A surface that mixes acidic and basic side chains with exposed backbone and small nonpolar patches poses an awkward problem: a binder must cover the nonpolar parts while finding partners for the polar groups it strips of water. The site here, formed by helices, strands and loops of a hydrolase from [Eubacterium] brachy, is such a surface, and the binder is a nanobody.

Target sequence: MNEMKKLFNKKEIVAVSLDMQGSLMSAVHNGEFMKQRAIKFFKSLGVLDVPILVTQQYTKGLGMTDEDVKAAIKDFSYIDKTSFSCVKNSEFMQALKSTGRKRVVLTGMETHICVLQTAMDLLDEGYEVYIVEDCTSSRAKIDKKVAIERMFSEGVKVATYESILFECLGCAGSDEFKQISKIIK

Starting nanobody: QVQLQESGGGLVQPGGSLTLSCAASGYNFKILHTGWFRQAPGKENEGVAAISISDGSTTYADSVKGRFTISRDNAKDTVYLRMNSLKPEDTAIYYCASYIKSRSSERALVYWGQGTQVTVSS

Here is the predicted structure of the unmutated complex.
């Protein structure tokens, strides 16, 4: 894409559910808050037909994506990885490239490990990268705070889930707006 | 277990047209999205067009906008790339790649075709 508008267009973005496995979610700071925001986000992205790529860290040992998060993702599918950065996994990069989309919206865990490293590597690959602050977390609050500050300083953009959805909607009154309004409430 | 087969490549004069096909075959799968890629001699692989299978939304590289059209036939598990107004710089091996999930395990992978040659010569 040679020139992109400042506001989100649903056809330009791809979202990532990064390692949102139940065993990890029980350990992160504010995990239930993050989980509920992620569920609303993913359901709403389904209404907008925004593709969601799902990664799971070492699925054999750590298990599947949290059941409620999984249920919120239309046509749920996952990519298994052992690297911290999703970019180091060739299956993930091939899936990302096959979407043709250049705006990557990151959610998941842990903010300072897999999310941070994925964000940095995606910037190096020429992607526009956004962190959905209210849909990511770490075991310690300080690790998330510092990771967000570092990512922002390197050119990663920060958003919240609702802001992204309303940019994609653009106006009230559509069927998509009505569906998403019900999900958010 | 899943195979992609490209077809429709060949030799064409500048200004001509070709339609490439990418047909998926196999058992117990669901295609999520498909992209077309090309590699010219001495150049890196570049994305050309992509389509989301669920809603048919498309993206195009700037170099092909207005000339190429990606479309789908979900009943045949086939994606098409209609290429009009072909130029010598469109000469490349064209590959399709589909992001496909297993219906049983929910694990997803990208599958690649073998490639089909498109040659545009004056």

All structures and binding effects are computed estimates that only experiments could confirm. Numbering runs sequentially along each chain, without an antibody scheme. Each step edits the parent, meaning the best design so far.

## Step 1: Y99V/S105T

Y99V/S105T, in CDR3, is predicted to be harmful. Binder Y99 lies against target L53, I79 and A95, whereas valine only grazes Q94 and A95, probably too short to fill this nonpolar patch. Position 105 stays marginal, and binder S57 loses its hydrogen bond to target R101. The starting design remains the parent.

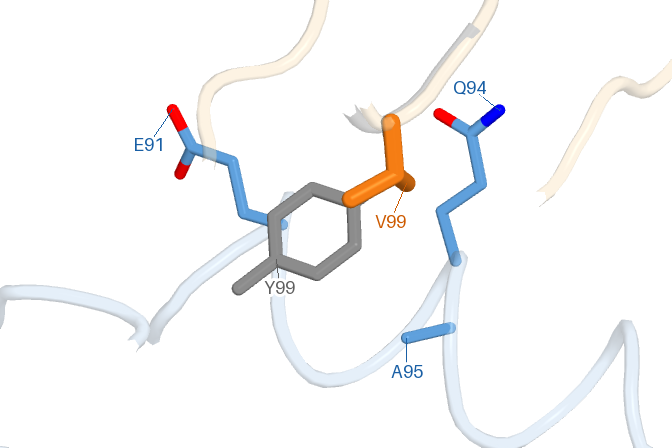
Y99V near target E91, Q94 and A95, with the old binder laid onto the new pose, the old side chain gray, the new one orange and target residues blue. Throughout, dashed lines are the polar contacts of just the one model drawn; the description keeps to bonds found in a majority of the models.

## Step 2: K101L/L109F

With K101L/L109F, predicted binding is weaker, and the pair is dropped. Leucine touches target D75 and S77 but cannot replace lysine's hydrogen bond to the target F76 backbone, a plausible cost. Binder F109 meets target E91 as leucine does, while binder E106 loses contact with F76.

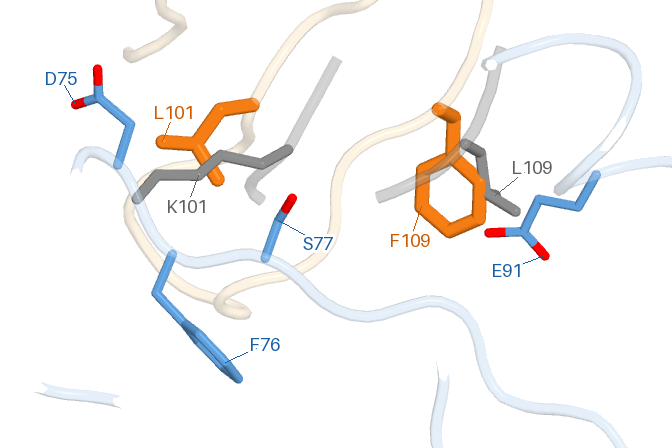
K101L/L109F beside target D75, F76, S77 and E91.

## Step 3: H33S/R107K

H33S/R107K is computed to be highly unfavorable, so the parent stays. The variant cannot be placed reliably, leaving only the old contacts as clues. Binder H33, in CDR1, hydrogen-bonds to target S98 and the A95 backbone; binder R107 rests on target Y78 and forms a salt bridge with E91. Serine may lack histidine's reach, but the edits cannot be separated.

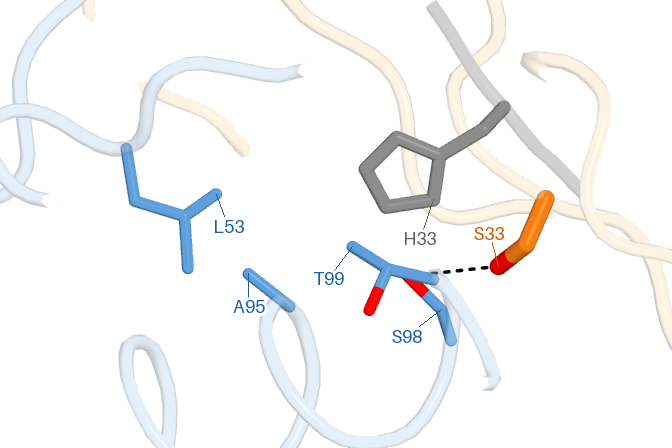
H33S among target L53, A95, S98 and T99.

## Step 4: S54D/Y99F

After S54D/Y99F, predicted binding is greatly reduced, with no dependable pose, and neither edit is kept. Binder S54, in CDR2, sits near target D49, where an aspartate could be repelled. Phenylalanine retains the ring that meets target L53, I79 and A95 in the parent, although the missing hydroxyl may also matter.

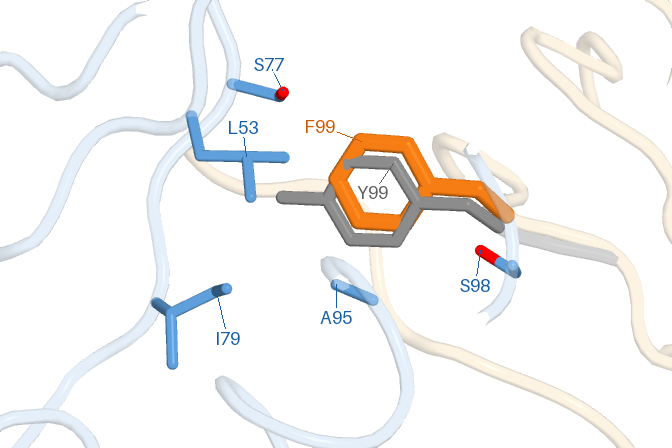
Y99F laid onto the parent's pose, near target L53, I79 and A95.

## Step 5: S105T/E106Q

S105T/E106Q is predicted to be beneficial and gives the new parent. Glutamine trades glutamate's salt bridge with target K70 for a hydrogen bond, keeps the F76 contact and backbone pairing with Y78, and adds packing against Y78. A neutral amide may be cheaper to bury beside these rings. Binder T105 remains peripheral; elsewhere, binder A50 reaches target T99 and binder K30 loses its packing with target D75.

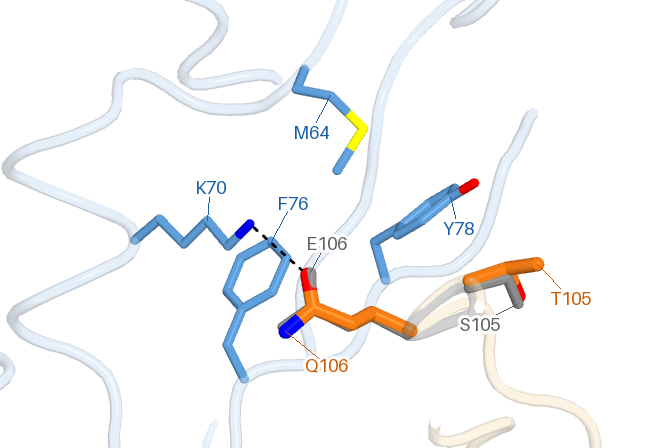
S105T/E106Q with target M64, K70, F76 and Y78.

## Step 6: D55S/A108Q/L109V

D55S/A108Q/L109V makes predicted binding much weaker and is discarded. No clear binding arrangement emerges. In the parent, binder D55 adjoins target D49, binder L109 touches target E91, and binder A108 pairs its backbone with target Y78. A bulkier glutamine might disturb that pairing, though the other edits could contribute.

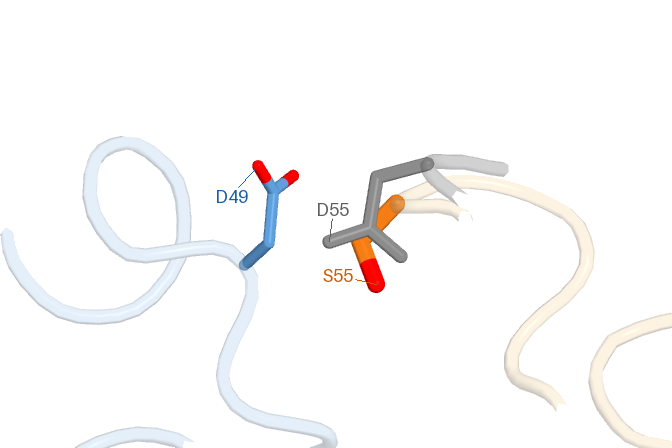
D55S laid onto the parent's pose beside target D49.

## Step 7: S54K/K101L/R107H

S54K/K101L/R107H is predicted to be very harmful, and the parent stands. The variant's position on the target is uncertain. K101L again removes the donor to the target F76 backbone, R107H alters a side chain lying on target Y78, and S54K adds bulk near target D75. Any attraction between the new lysine and D75 seems insufficient to compensate.

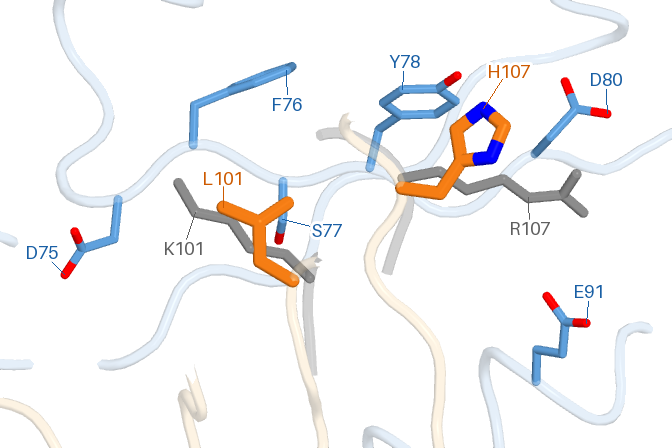
K101L/R107H laid onto the parent's pose, near target F76, S77, Y78 and E91.

## Step 8: L32Y/L109V

For L32Y/L109V, predicted binding is sharply reduced, no trustworthy complex results, and both edits are set aside. Binder L32 only skims target D75 and S77, and binder L109 contacts target E91. These modest contacts do not explain so large an effect; altered loop shape is one possibility.

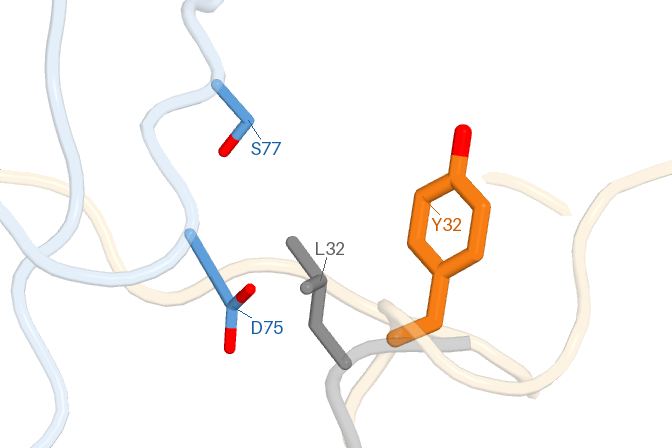
L32Y laid onto the parent's pose by target D75 and S77.

## Step 9: N28G/D55S/Q106G

N28G/D55S/Q106G is computed to be unfavorable and is not carried forward. Binder G106 keeps the backbone pairing with target Y78 but gives up the K70 hydrogen bond and packing with F76 and Y78. Binder H33, Y99 and L109 also lose contacts. These losses may outweigh relief of the repulsion between binder D55 and target D49. Position 28 has no steady partner either way.

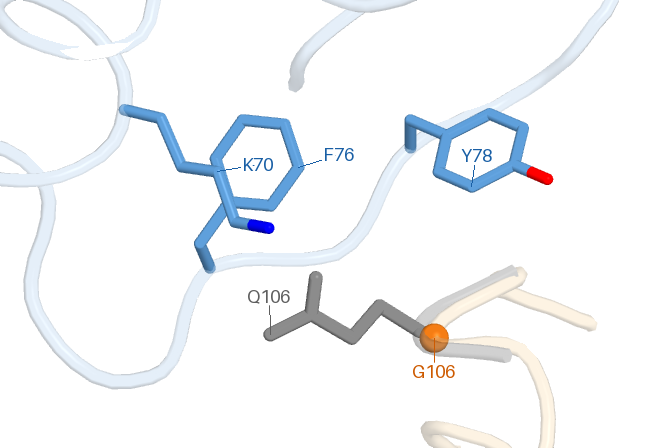
Q106G facing target K70, F76 and Y78.

## Step 10: S52F/Y99L/L109S

With S52F/Y99L/L109S, predicted binding is stronger, and all three edits enter the parent. Binder S52 makes no lasting contact, but phenylalanine spans target P51, T99 and R101, and binder T59 now meets target G100. This added CDR2 surface probably offsets thinner CDR3 contacts: L99 keeps only target A95, and S109 scarcely reaches target E91.

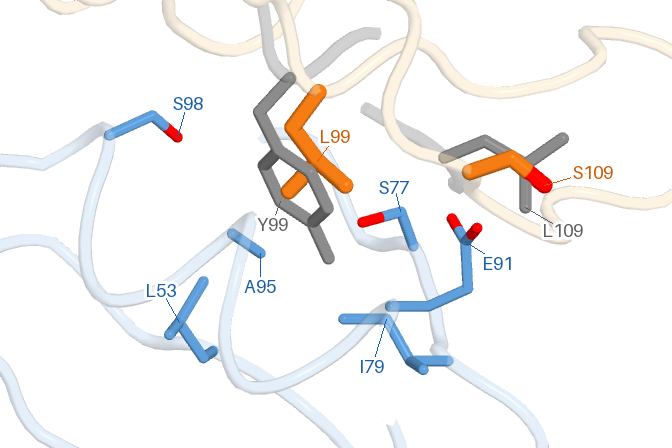
Y99L/L109S near target L53, I79, E91 and A95.

## Step 11: Q106L/R107I

Q106L/R107I is predicted to be neutral, so the parent is retained. Leucine loses the hydrogen bond to target K70 but preserves the backbone pairing and the packing with F76 and Y78; isoleucine, like arginine, lies against Y78. Covering these target rings may matter more than polarity here.

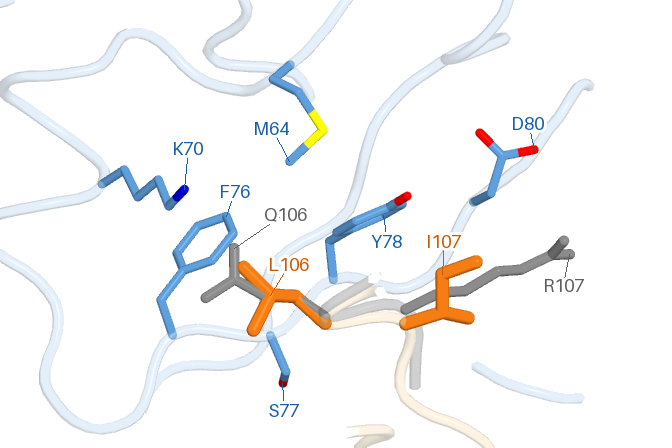
Q106L/R107I alongside target K70, F76, Y78 and D80.

## Step 12: F52W/T59Q/R107L

F52W/T59Q/R107L is predicted to be strongly deleterious and is dropped. Tryptophan keeps target P51 and T99 but loses R101. Binder position 59 exchanges target G100 for contact with R101 and a hydrogen bond to the K11 backbone, while binder L107 still covers target Y78. The larger CDR2 residues may fit poorly, though the contacts hardly explain the size of the loss.

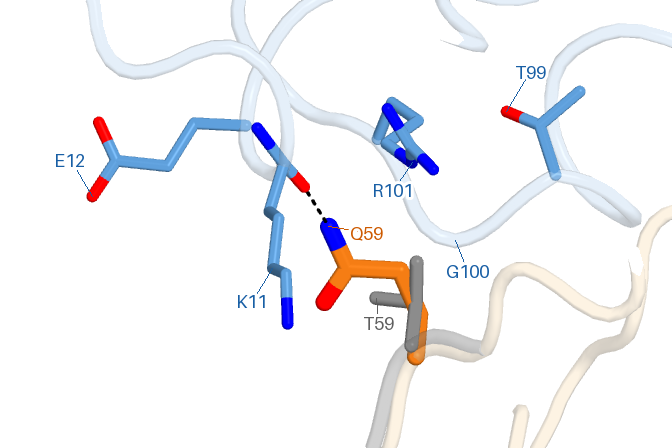
T59Q near target K11, G100 and R101.

## Step 13: D55S/S102D

After D55S/S102D, predicted binding is improved, and this variant becomes the parent. Serine keeps the contact with target D49 without pressing a like charge against it. Nearby, binder S54 and S57 gain hydrogen bonds to target D75 and R101, respectively. Position 102 has no steady contact before or after, so charge relief is the likelier cause, although D55S is never tested alone and also appears in losing combinations.

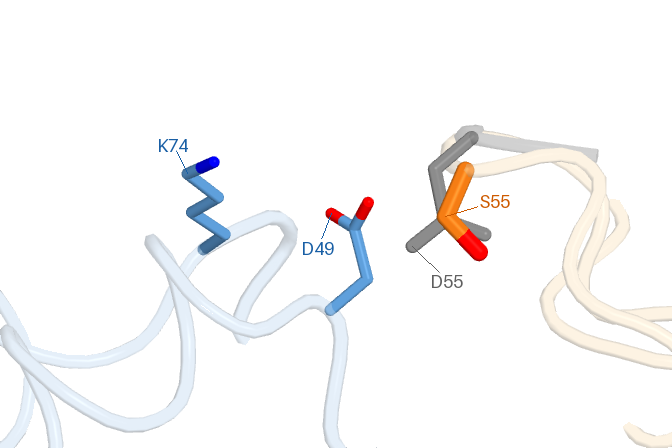
D55S with target D49 and K74.

## Step 14: T59L/T105V/S109R

T59L/T105V/S109R leaves predicted binding far weaker, and the parent holds. Leucine still touches target G100 but lacks the hydroxyl that binder T59 uses to bond with target R101. Positions 105 and 109 remain at the fringe. Binder F37, A50 and D62 lose contacts with target K97, T99 and N2, respectively, suggesting a wider loosening.

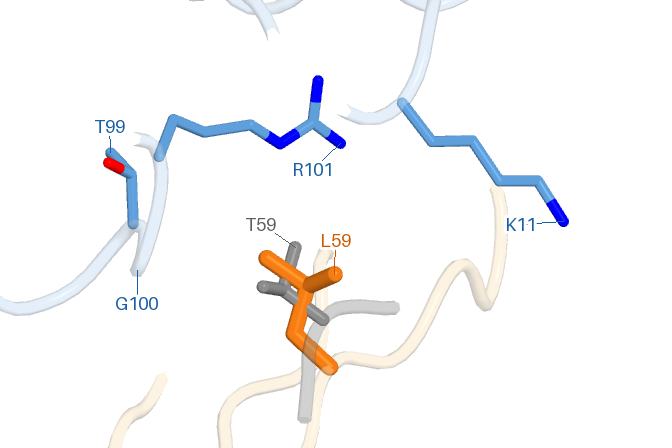
T59L beside target K11, T99, G100 and R101.

## Step 15: F52L/R107W/V110I

With F52L/R107W/V110I, predicted binding is essentially unchanged, and the edits are not adopted. Binder L52 retains only target P51, and binder T59 and D62 lose hydrogen bonds. Meanwhile, tryptophan extends from target Y78 to D80, and isoleucine exchanges packing with target A95 for E91. Gains in CDR3 may balance the losses elsewhere.

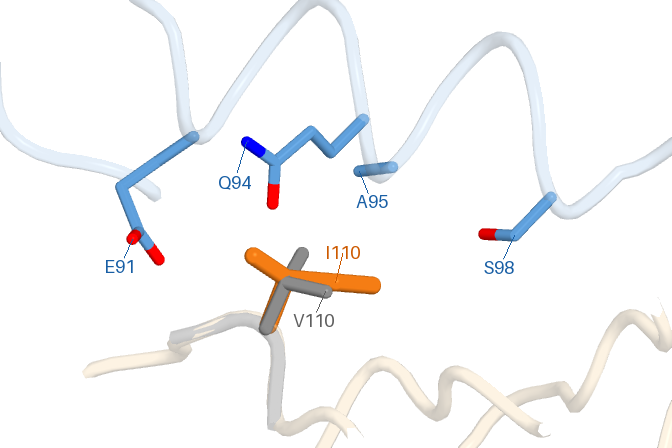
V110I against target E91, Q94, A95 and S98.

## Step 16: S57D/L99Y/D102N

S57D/L99Y/D102N is predicted to be harmless but does not displace the parent. Binder position 57 swaps a hydrogen bond with target R101 for a salt bridge with K11, and tyrosine regains target L53. Binder T59 shifts from target G100 and R101 to the T99 backbone, while position 102 stays unengaged. The exchanges appear to cancel.

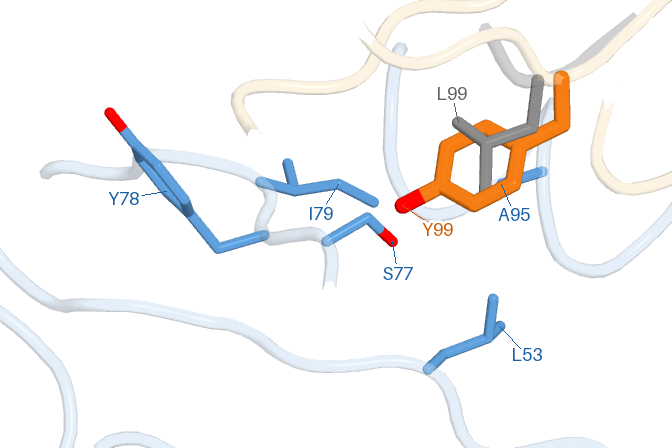
L99Y near target L53, I79 and A95.

## Step 17: A50D/K101E/V110H

A50D/K101E/V110H is computed to be severely unfavorable, yields no credible pose and is discarded. Judging from the parent, A50D would bury a charge against target T99, K101E would replace the donor to target F76 with an acid near D75, and V110H could crowd target Q94 and A95. Any of these might be responsible.

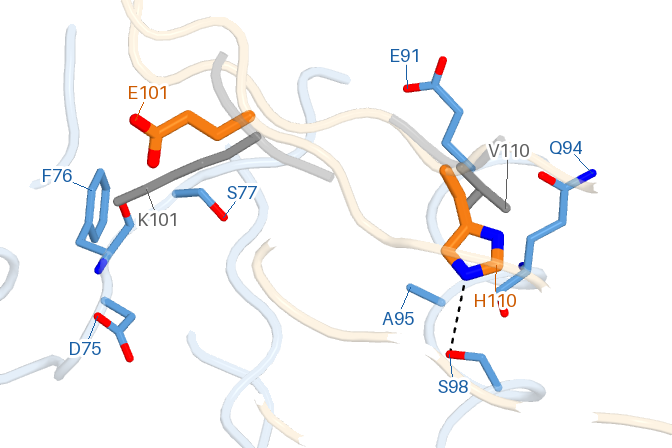
K101E/V110H with target D75, F76, Q94 and A95.

## Step 18: F52W/S57Y

Following F52W/S57Y, predicted binding is much reduced, and the parent is kept. Tryptophan gains target L53 but again loses R101, which tyrosine touches without reproducing serine's hydrogen bond. Binder H33 loses its bond to the target A95 backbone and its contact with T99, and binder F37 leaves target K97. Extra bulk in CDR2 may lever the nanobody away from that helix.

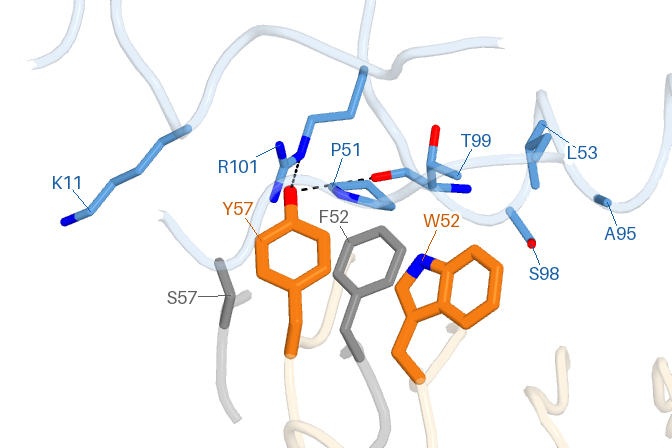
F52W/S57Y among target P51, L53, T99 and R101.

## The resulting design and what the target favors

The best design comes from step 13 and carries S52F/D55S/Y99L/S102D/S105T/E106Q/L109S. Its predicted binding is far stronger than that of the start, and its interface is modelled with confidence.

Final nanobody: QVQLQESGGGLVQPGGSLTLSCAASGYNFKILHTGWFRQAPGKENEGVAAIFISSGSTTYADSVKGRFTISRDNAKDTVYLRMNSLKPEDTAIYYCASLIKDRSTQRASVYWGQGTQVTVSS

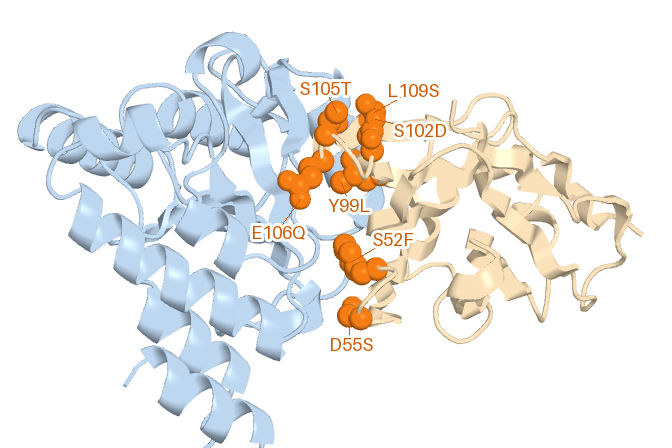
The final complex, with the target pale blue, the binder pale orange and side chains that differ from the start as orange spheres.

The predictions favor a CDR3 that pairs its backbone with target Y78 through positions 106 and 108. An uncharged side chain long enough to cover target F76 and Y78 suits 106, while 107 accepts arginine, isoleucine or tryptophan in the combinations tried. Binder K101 is worth keeping for its bond to the target backbone. Along the target helix from E91 to T99, the predictions favor retaining binder H33, F37 and W112, with leucine or tyrosine at 99 and valine or isoleucine at 110.

In CDR2, they favor phenylalanine at 52, a neutral serine at 55 beside target D49, and small polar residues at 54, 57 and 59. Because edits always come in groups, each preference is an inference. With that caution, the predictions argue against tryptophan at 52, bulky residues at 57 or 59, charge at 50 or 54, valine at 99 or 109, and glycine at 106.